Nanobody substitutions at a polar surface of UPF0235 protein ENW27_10730

The site on UPF0235 protein ENW27_10730, from Planctomycetota, poses a problem of mixed chemistry. Its strands and loops place acidic, basic and hydroxyl-bearing side chains among a few aliphatic ones, so a binder must cover nonpolar surface without stranding polar groups that would otherwise bond to water. All structures and outcomes here are in silico predictions from a model's assessment of the interface, and none is measured.

Target: MNPPADHSEGCVLELKVHAGARRNEVRWESDERVKVWVTQAPEKGKANQAVLEILAKSLGVRPSQLEIVSGQTSPHKRILVRGLNAREVAQRLKAGAHTDPKTG

Starting nanobody: QVQLQESGGGLVQPGGSLRLSCAASGSISSIDGMGWYRQAPGKQREPVAISYNERTTLYAEPVKGRFTISRDNAQNKVYLQMNSLKPEDTAVYYCWLEEGYDLDESWGQGTQVTVSS

Co-folded model of the target and the binder:
Amino acid sequence: MNPPADHSEGCVLELKVHAGARRNEVRWESDERVKVWVTQAPEKGKANQAVLEILAKSLGVRPSQLEIVSGQTSPHKRILVRGLNAREVAQRLKAGAHTDPKTG
Amino acid sequence: QVQLQESGGGLVQPGGSLRLSCAASGSISSIDGMGWYRQAPGKQREPVAISYNERTTLYAEPVKGRFTISRDNAQNKVYLQMNSLKPEDTAVYYCWLEEGYDLDESWGQGTQVTVSS
């Protein structure tokens, strides 16, 4: 279940999060995985909030349209994206998906 | 190991109803999601209905309004009430469970649902 999946309120996106990174980035991988890098440390919910804000910018939605539905304390997360269907999410994330991290 | 046991599949006429049940057993710490996927012959496995805790329920568009998922978290069970069944609902239905810190996935063996006039 790698691509976003449609449901009654929008779609659910599967992510891998890398906290404590050198830069913020959202990337659609060639294997259809979505990766998110945030500079915030992984503890005390700081990384989660940064993930929601950065993903919202990449998708062109408000952070309030995003909800972590699974993986609150895990780098593996499922996020509900309200107001977009799976094709829209994939299209918007693929527009920036070929940028590699510069951290090594 | 987590084991998933489905029941309730079978042969039914169009317009009929079935209720699928799935029980999880084994070493389960906490369940994040439970639900149902299906695979028709020659097609890819697809999500049907998924419950993430009590906050978010996902239905595939072809089944929305006809199928209802429910969970019994105390007994680690999930149910799928399938009403107004159509021949295109014919598939093997698989129970799915996501649990633990790493969101480990477990799958049932599948139960056949056949809708035939």
């Amino acid at each position: 279940m790698n691509p976003p999946a449609d449901h009654s309120e929008g779609c659910v996106l599967e992510l891998k999060v890398h906290a404590g990174a050198r830069r913020n980035e959202v990337r659609w991988e060639s294997d259809e995985r979505v990766k998110v890098w945030v500079t915030q440390a992984p503890e005390k919910g700081k990384a989660n909030q940064a993930v929601l804000e950065i993903l919202a910018k990449s998708l062109g939605v408000r952070p309030s349209q995003l909800e972590i539905v699974s993986g609150q304390t895990s780098p593996h997360k499922r996020i509900l994206v309200r107001g977009l269907n799976a094709r829209e999410v994939a299209q918007r994330l693929k527009a920036g998906a070929h940028t590699d991290p510069k951290t090594g | 190991q987590v084991q998933l046991q489905e029941s309730g599949g079978g042969l039914v006429q169009p317009g009929g109803s079935l209720r699928l049940s799935c029980a999880a057993s084994g070493s389960i710490s906490s369940i994040d999601g439970m639900g149902w996927y299906r695979q028709a012959p020659g097609k890819q496995r697809e999500p049907v209905a998924i419950s993430y805790n009590e906050r978010t329920t996902l239905y595939a568009e072809p089944v929305k309004g006809r199928f209802t998922i429910s969970r019994d978290n105390a007994q680690n069970k999930v149910y799928l009430q399938m009403n107004s069944l159509k021949p295109e609902d014919t598939a093997v239905y698989y129970c799915w469970l996501e649990e633990g810190y790493d969101l480990d996935e477990s799958w049932g063996q599948g139960t056949q649902v056949t809708v035939s006039s």

Numbering is sequential along each chain rather than by an antibody scheme. Substitutions are always in the binder, and each design is made from and compared with the baseline, the best design so far.

Design 1. R55V+L103I+E105S underperforms the starting nanobody in silico. In CDR3, Leu103 lies against target Ser70, Gly71 and His76, and Glu105 forms a salt bridge with target Arg78; Arg55 in CDR2 has no stable contact. The variant cannot be placed confidently. Serine cannot keep the salt bridge, a plausible cost, but no substitution is isolated.

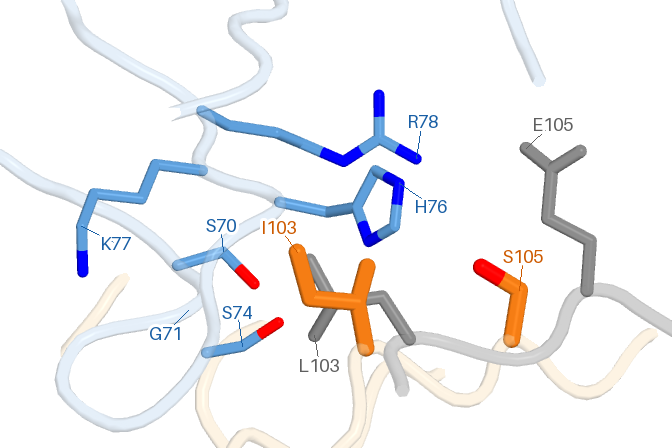
L103I and E105S near target Ser70, His76 and Arg78, with old side chains gray, new ones orange and target residues blue. These views use one predicted model apiece and draw its polar contacts as dashes; the text follows the consensus of the predictions, so the two can differ.

Design 2. Y101H is a poorer predicted binder. Tyr101 in CDR3 rests on target Thr73, Ser74 and Pro75 and hydrogen-bonds to the first two. With histidine, no reliable pose emerges. The smaller ring may be unable to cover this loop as the starting design engages it.

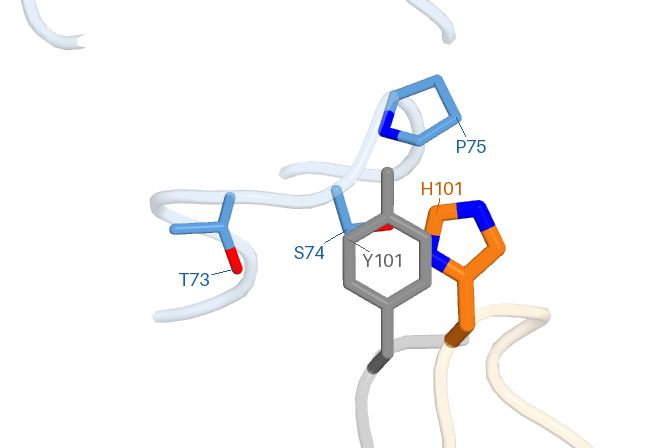
Y101H with target Thr73, Ser74 and Pro75.

Design 3. E98A outperforms the start in silico and becomes the baseline. Glu98 in CDR3 hydrogen-bonds to target Ser70 and pairs with Arg78, whereas alanine only grazes the arginine. Binder Leu103 trades target Ser70 and Gly71 for Glu14 and Arg78, and binder Glu105 gains a hydrogen bond to target Asn2. Removing a long side chain may let CDR3 settle differently, outweighing the lost salt bridge.

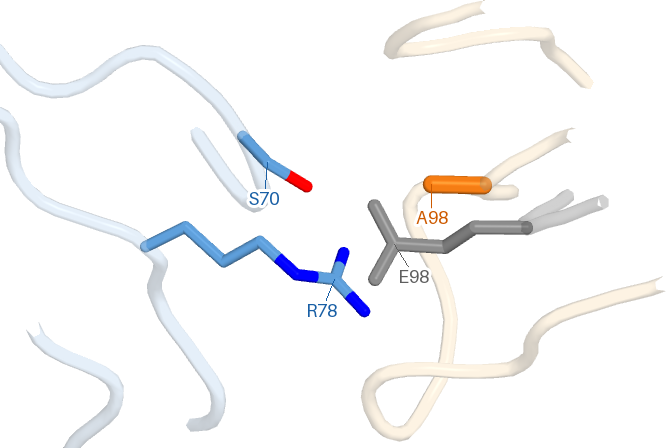
E98A with target Ser70 and Arg78.

Design 4. D32N+T56V+Y101H is much less likely to bind, by the model. Asp32 in CDR1 hydrogen-bonds to target Ser70 and the Gly71 backbone, while Thr56 in CDR2 bonds to target Glu67 and touches Val69. Tyr101 has no lasting contact in this baseline. Valine lacks threonine's hydroxyl and asparagine lacks aspartate's charge, but the variant's uncertain pose leaves their effects unresolved.

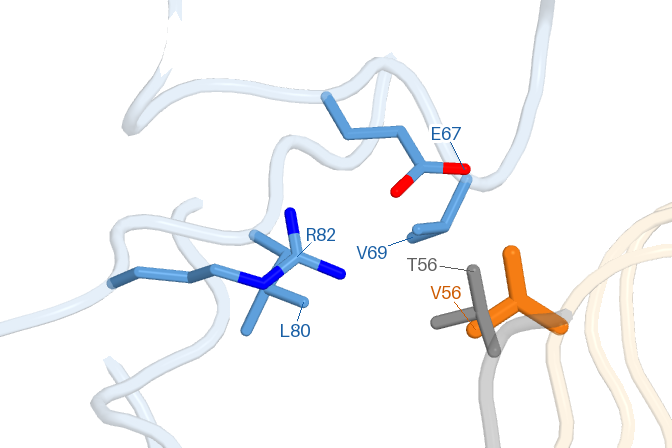
T56V with target Glu67, Val69 and Leu80.

Design 5. Y59W+D102S underperforms in silico. Tyr59 in CDR2 uses its backbone to bond to target Ser8, and Asp102 in CDR3 hydrogen-bonds to target His76. No dependable complex is predicted. The bulkier tryptophan could disturb the backbone pairing, or serine could be a weaker partner for the histidine.

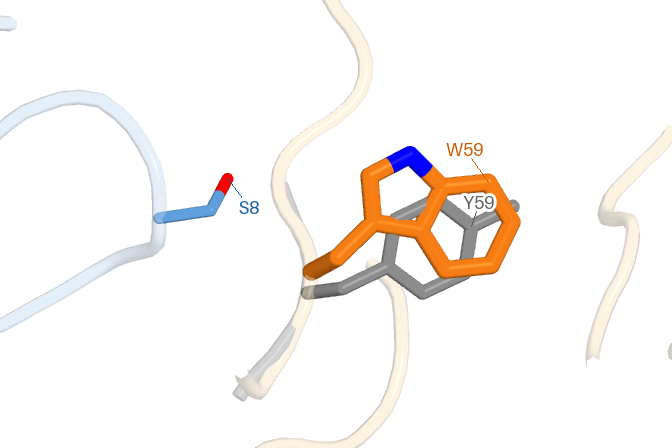
Y59W with target Ser8.

Design 6. D32V+G100V is a far poorer predicted binder, with no well-defined pose. Valine cannot reproduce the side-chain hydrogen bonds from Asp32 to target Ser70 and Gly71. Gly100 scarcely meets target Ser74, although a branched replacement might restrict the shape of CDR3.

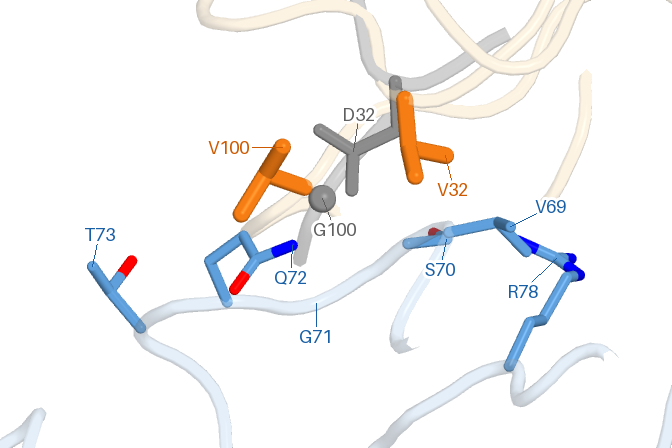
D32V and G100V overlaid on the baseline pose, with target Ser70, Gly71 and Thr73.

Design 7. T56V+T57E+A98E underperforms by a wide margin in silico. Thr56 gives up the hydroxyl that bonds to target Glu67, and an acid replaces Thr57, which brushes target Glu9. Glutamate also returns to position 98, by target Arg78. Lost bonding, charge repulsion and crowding are all possible, but the model offers no trustworthy pose to distinguish them.

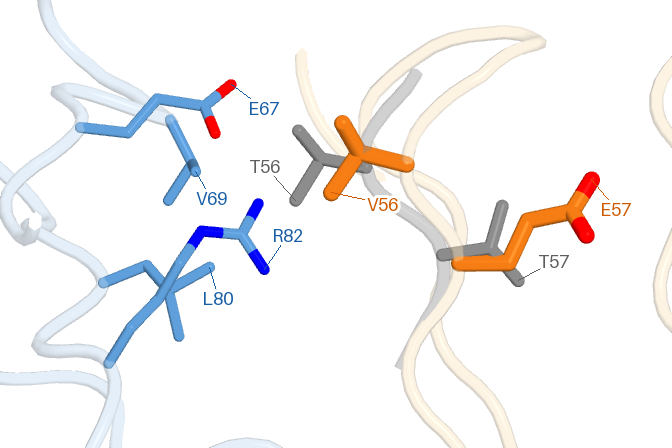
T56V and T57E overlaid on the baseline pose, with target Glu67, Val69 and Leu80.

Design 8. D32T+E99I is far less likely to bind, by the model, and its placement is uncertain. Threonine is polar but may not reach both target Ser70 and Gly71 as Asp32 does. Glu99 in CDR3 makes only marginal contact with target Arg78, though isoleucine removes a negative charge near it.

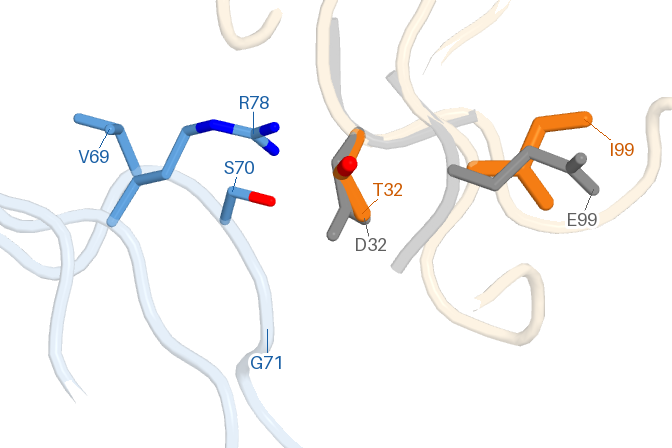
D32T and E99I overlaid on the baseline pose, with target Ser70, Gly71 and Arg78.

Design 9. N53K+T56W+L103Y gives a much poorer predicted binder. Asn53 in CDR2 grazes target Glu67, Thr56 bonds to it, and Leu103 sits against target Glu14, His76 and Arg78. The model finds no convincing arrangement, perhaps because large aromatic rings do not fit where the smaller side chains did.

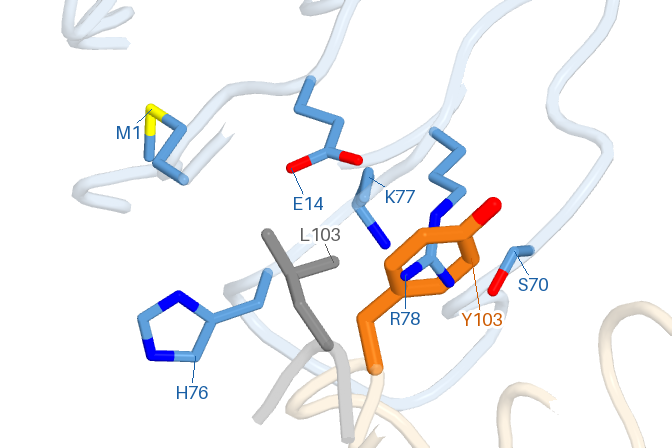
L103Y overlaid on the baseline pose, with target Glu14, His76 and Arg78.

Design 10. W96Q+L103T strongly underperforms in silico. Trp96 in CDR3 lightly touches target Arg78, which Leu103 also contacts. Both replacements are smaller and more polar, and the pose becomes unreliable. Reduced nonpolar cover for the arginine's long side chain is one possible cause.

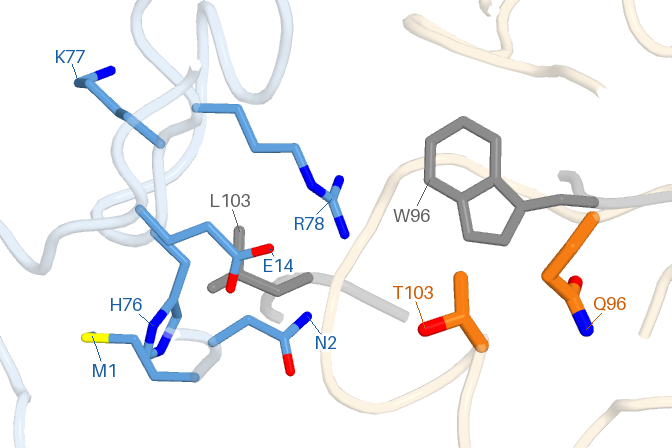
L103T and W96Q overlaid on the baseline pose, with target Glu14, His76 and Arg78.

Design 11. By the model, D32Q+Y52L+G100L is much less likely to bind. Glutamine lengthens the side chain that bonds to target Ser70 and Gly71. Leucines replace the CDR2 Tyr52 ring, which lies on target Val69 and Arg78, and the flexible Gly100 by target Ser74. Without a credible pose, the loss cannot be apportioned.

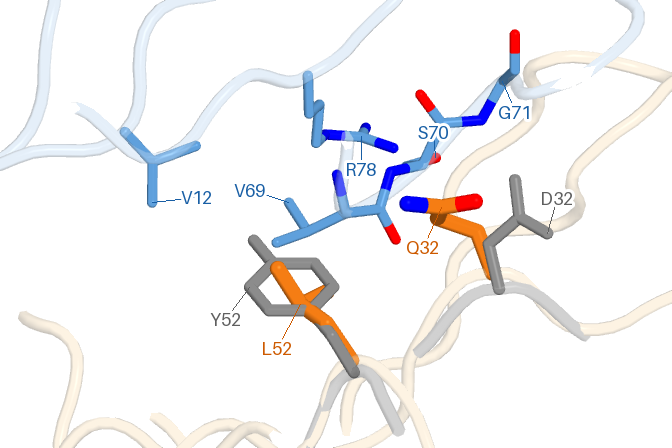
D32Q and Y52L overlaid on the baseline pose, with target Val69, Ser70 and Arg78.

Design 12. D32N alone is a far poorer predicted binder, and the model cannot position it reliably. Asparagine keeps aspartate's size but loses the charge and exchanges one hydrogen-bond acceptor for a donor. With Ala98 in the binder, the bonds to target Ser70 and Gly71 appear to depend on the carboxylate.

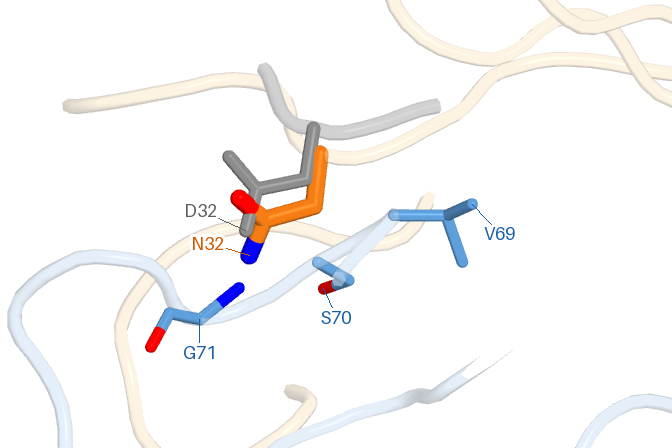
D32N overlaid on the baseline pose, with target Val69, Ser70 and Gly71.

Design 13. L103K underperforms heavily in silico and has no settled pose. Leucine supplies a compact nonpolar surface to target Glu14, His76 and Arg78. Lysine could in principle pair with the glutamate, but poorer packing and a positive charge near the arginine probably count for more.

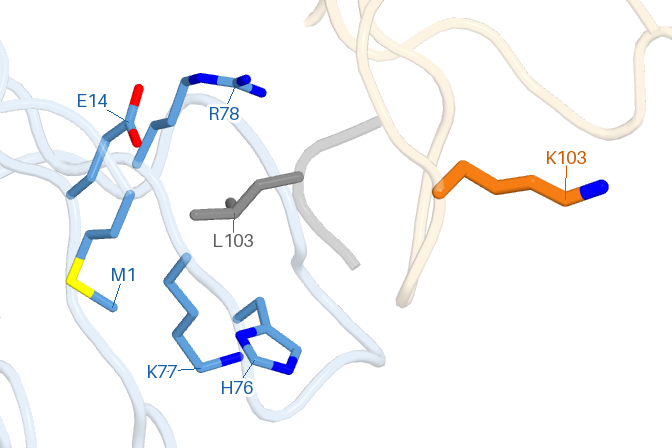
L103K overlaid on the baseline pose, with target Glu14, His76 and Arg78.

Design 14. A98D+E99D+D104S, all in CDR3, is a better predicted binder and replaces the baseline. Where alanine barely reached target Arg78, Asp98 forms a salt bridge with it and a hydrogen bond to target Ser70. Position 99 loses its faint contact with the arginine, position 104 gains one, and binder Thr56 leaves target Val69. Aspartate may recover glutamate's interactions with less bulk, although its contribution is not isolated.

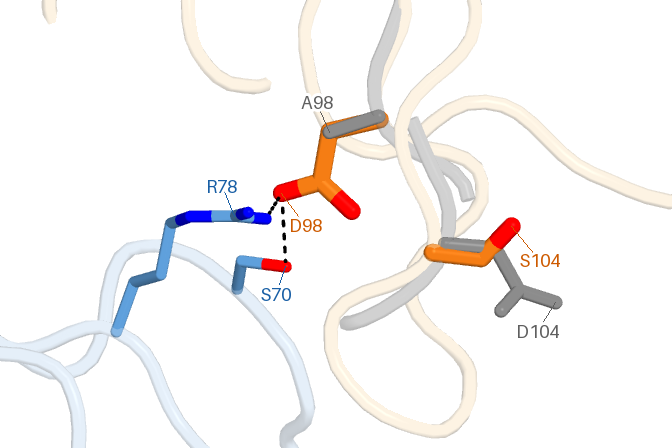
A98D and D104S with target Ser70 and Arg78.

Design 15. Y52F+D98F is far less likely to bind, by the model. Phenylalanine keeps the ring that Tyr52 presents to target Val69 but drops its hydroxyl. At position 98 it puts bulk in place of the carboxylate serving target Ser70 and Arg78. That seems the more disruptive change, though the pose is too uncertain to confirm it.

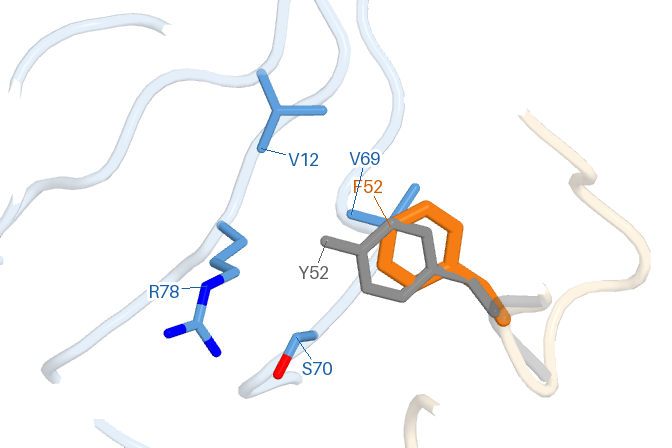
Y52F overlaid on the baseline pose, with target Val69, Ser70 and Arg78.

Design 16. N53M+D98Q falls far below the baseline in silico, without a secure pose. Asn53 only skims target Val69. Glutamine is longer than Asp98 and cannot form its salt bridge with target Arg78, so length and charge may both matter, as may the accompanying methionine.

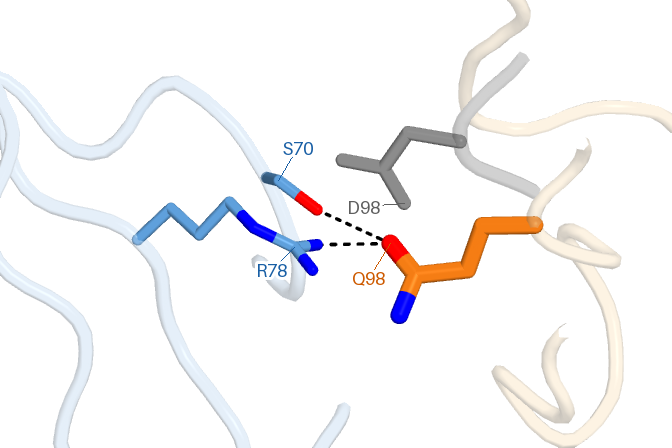
D98Q with target Ser70 and Arg78.

Design 17. D32N+Y101H outperforms the baseline in silico and is carried forward. Asn32 keeps the hydrogen bond to target Ser70 and switches its backbone partner from Gly71 to Val69. His101 brushes target Thr73 and Ser74, where the tyrosine had no stable contact. Binder Asp102 gains a bond to target Ser74, and the binder Ser104 backbone gains one to target Arg78. Each substitution underperformed alone on an earlier baseline, and both appear in design 4, so context evidently matters. Asp98 may now supply the charge near target Ser70, freeing position 32 to be neutral.

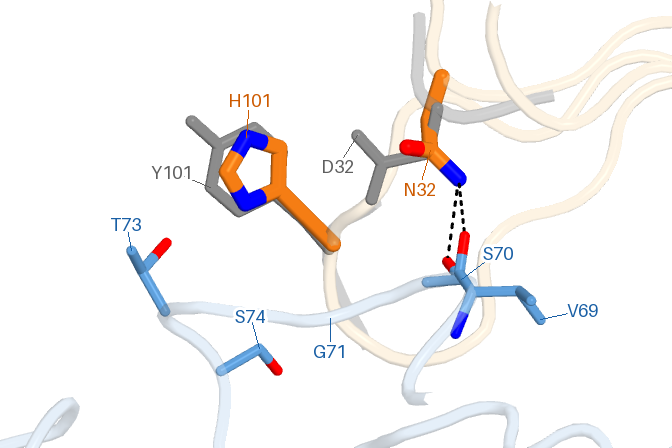
D32N and Y101H with target Val69, Ser70, Thr73 and Ser74.

Design 18. Y52I is a much poorer predicted binder. Tyr52 lies against target Val69, and the isoleucine variant cannot be placed with confidence. Hydrophobicity alone appears insufficient here; the reach or flat shape of the ring may be needed.

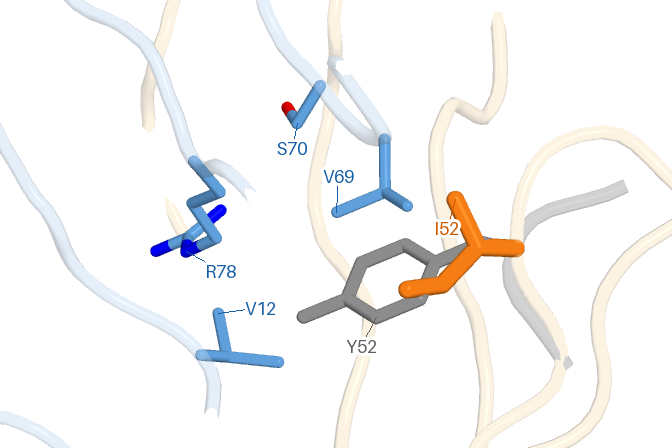
Y52I overlaid on the baseline pose, with target Val69, Ser70 and Arg78.

The best design overall is design 17, which differs from the start by D32N+E98D+E99D+Y101H+D104S. It is a far better predicted binder than the starting nanobody, although its modelled interface is only moderately confident.

Final nanobody: QVQLQESGGGLVQPGGSLRLSCAASGSISSINGMGWYRQAPGKQREPVAISYNERTTLYAEPVKGRFTISRDNAQNKVYLQMNSLKPEDTAVYYCWLDDGHDLSESWGQGTQVTVSS

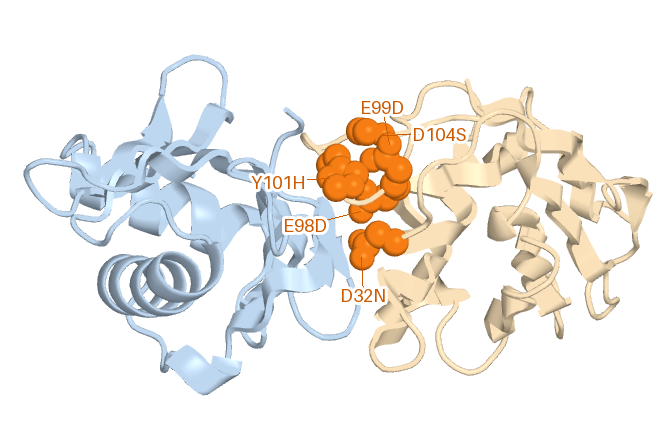
The final complex, with the target pale blue, the binder pale orange and side chains that differ from the start as orange spheres.

The predictions favor a binder organized around target Ser70 and Arg78. At binder position 98 they favor a short side chain, with aspartate engaging both residues in the best design. Position 32 needs a short hydrogen-bonding group: aspartate on the Ala98 baseline, or asparagine in company with Asp98 and His101. Nonpolar contact comes from binder Leu103 against target Glu14, His76 and Arg78, binder Trp96 on that arginine, and binder Tyr52 on target Val69. Further hydrogen bonds join binder Thr56 to target Glu67, binder Asp102 to target Ser74 and His76, and the binder Tyr59 backbone to target Ser8.

The clearest changes to avoid are lysine at 103 and isoleucine at 52, each tested alone. Evidence from combined substitutions also argues, less firmly, against long or bulky residues at 98, branched or longer ones at 32, and loss of the hydroxyl at 56.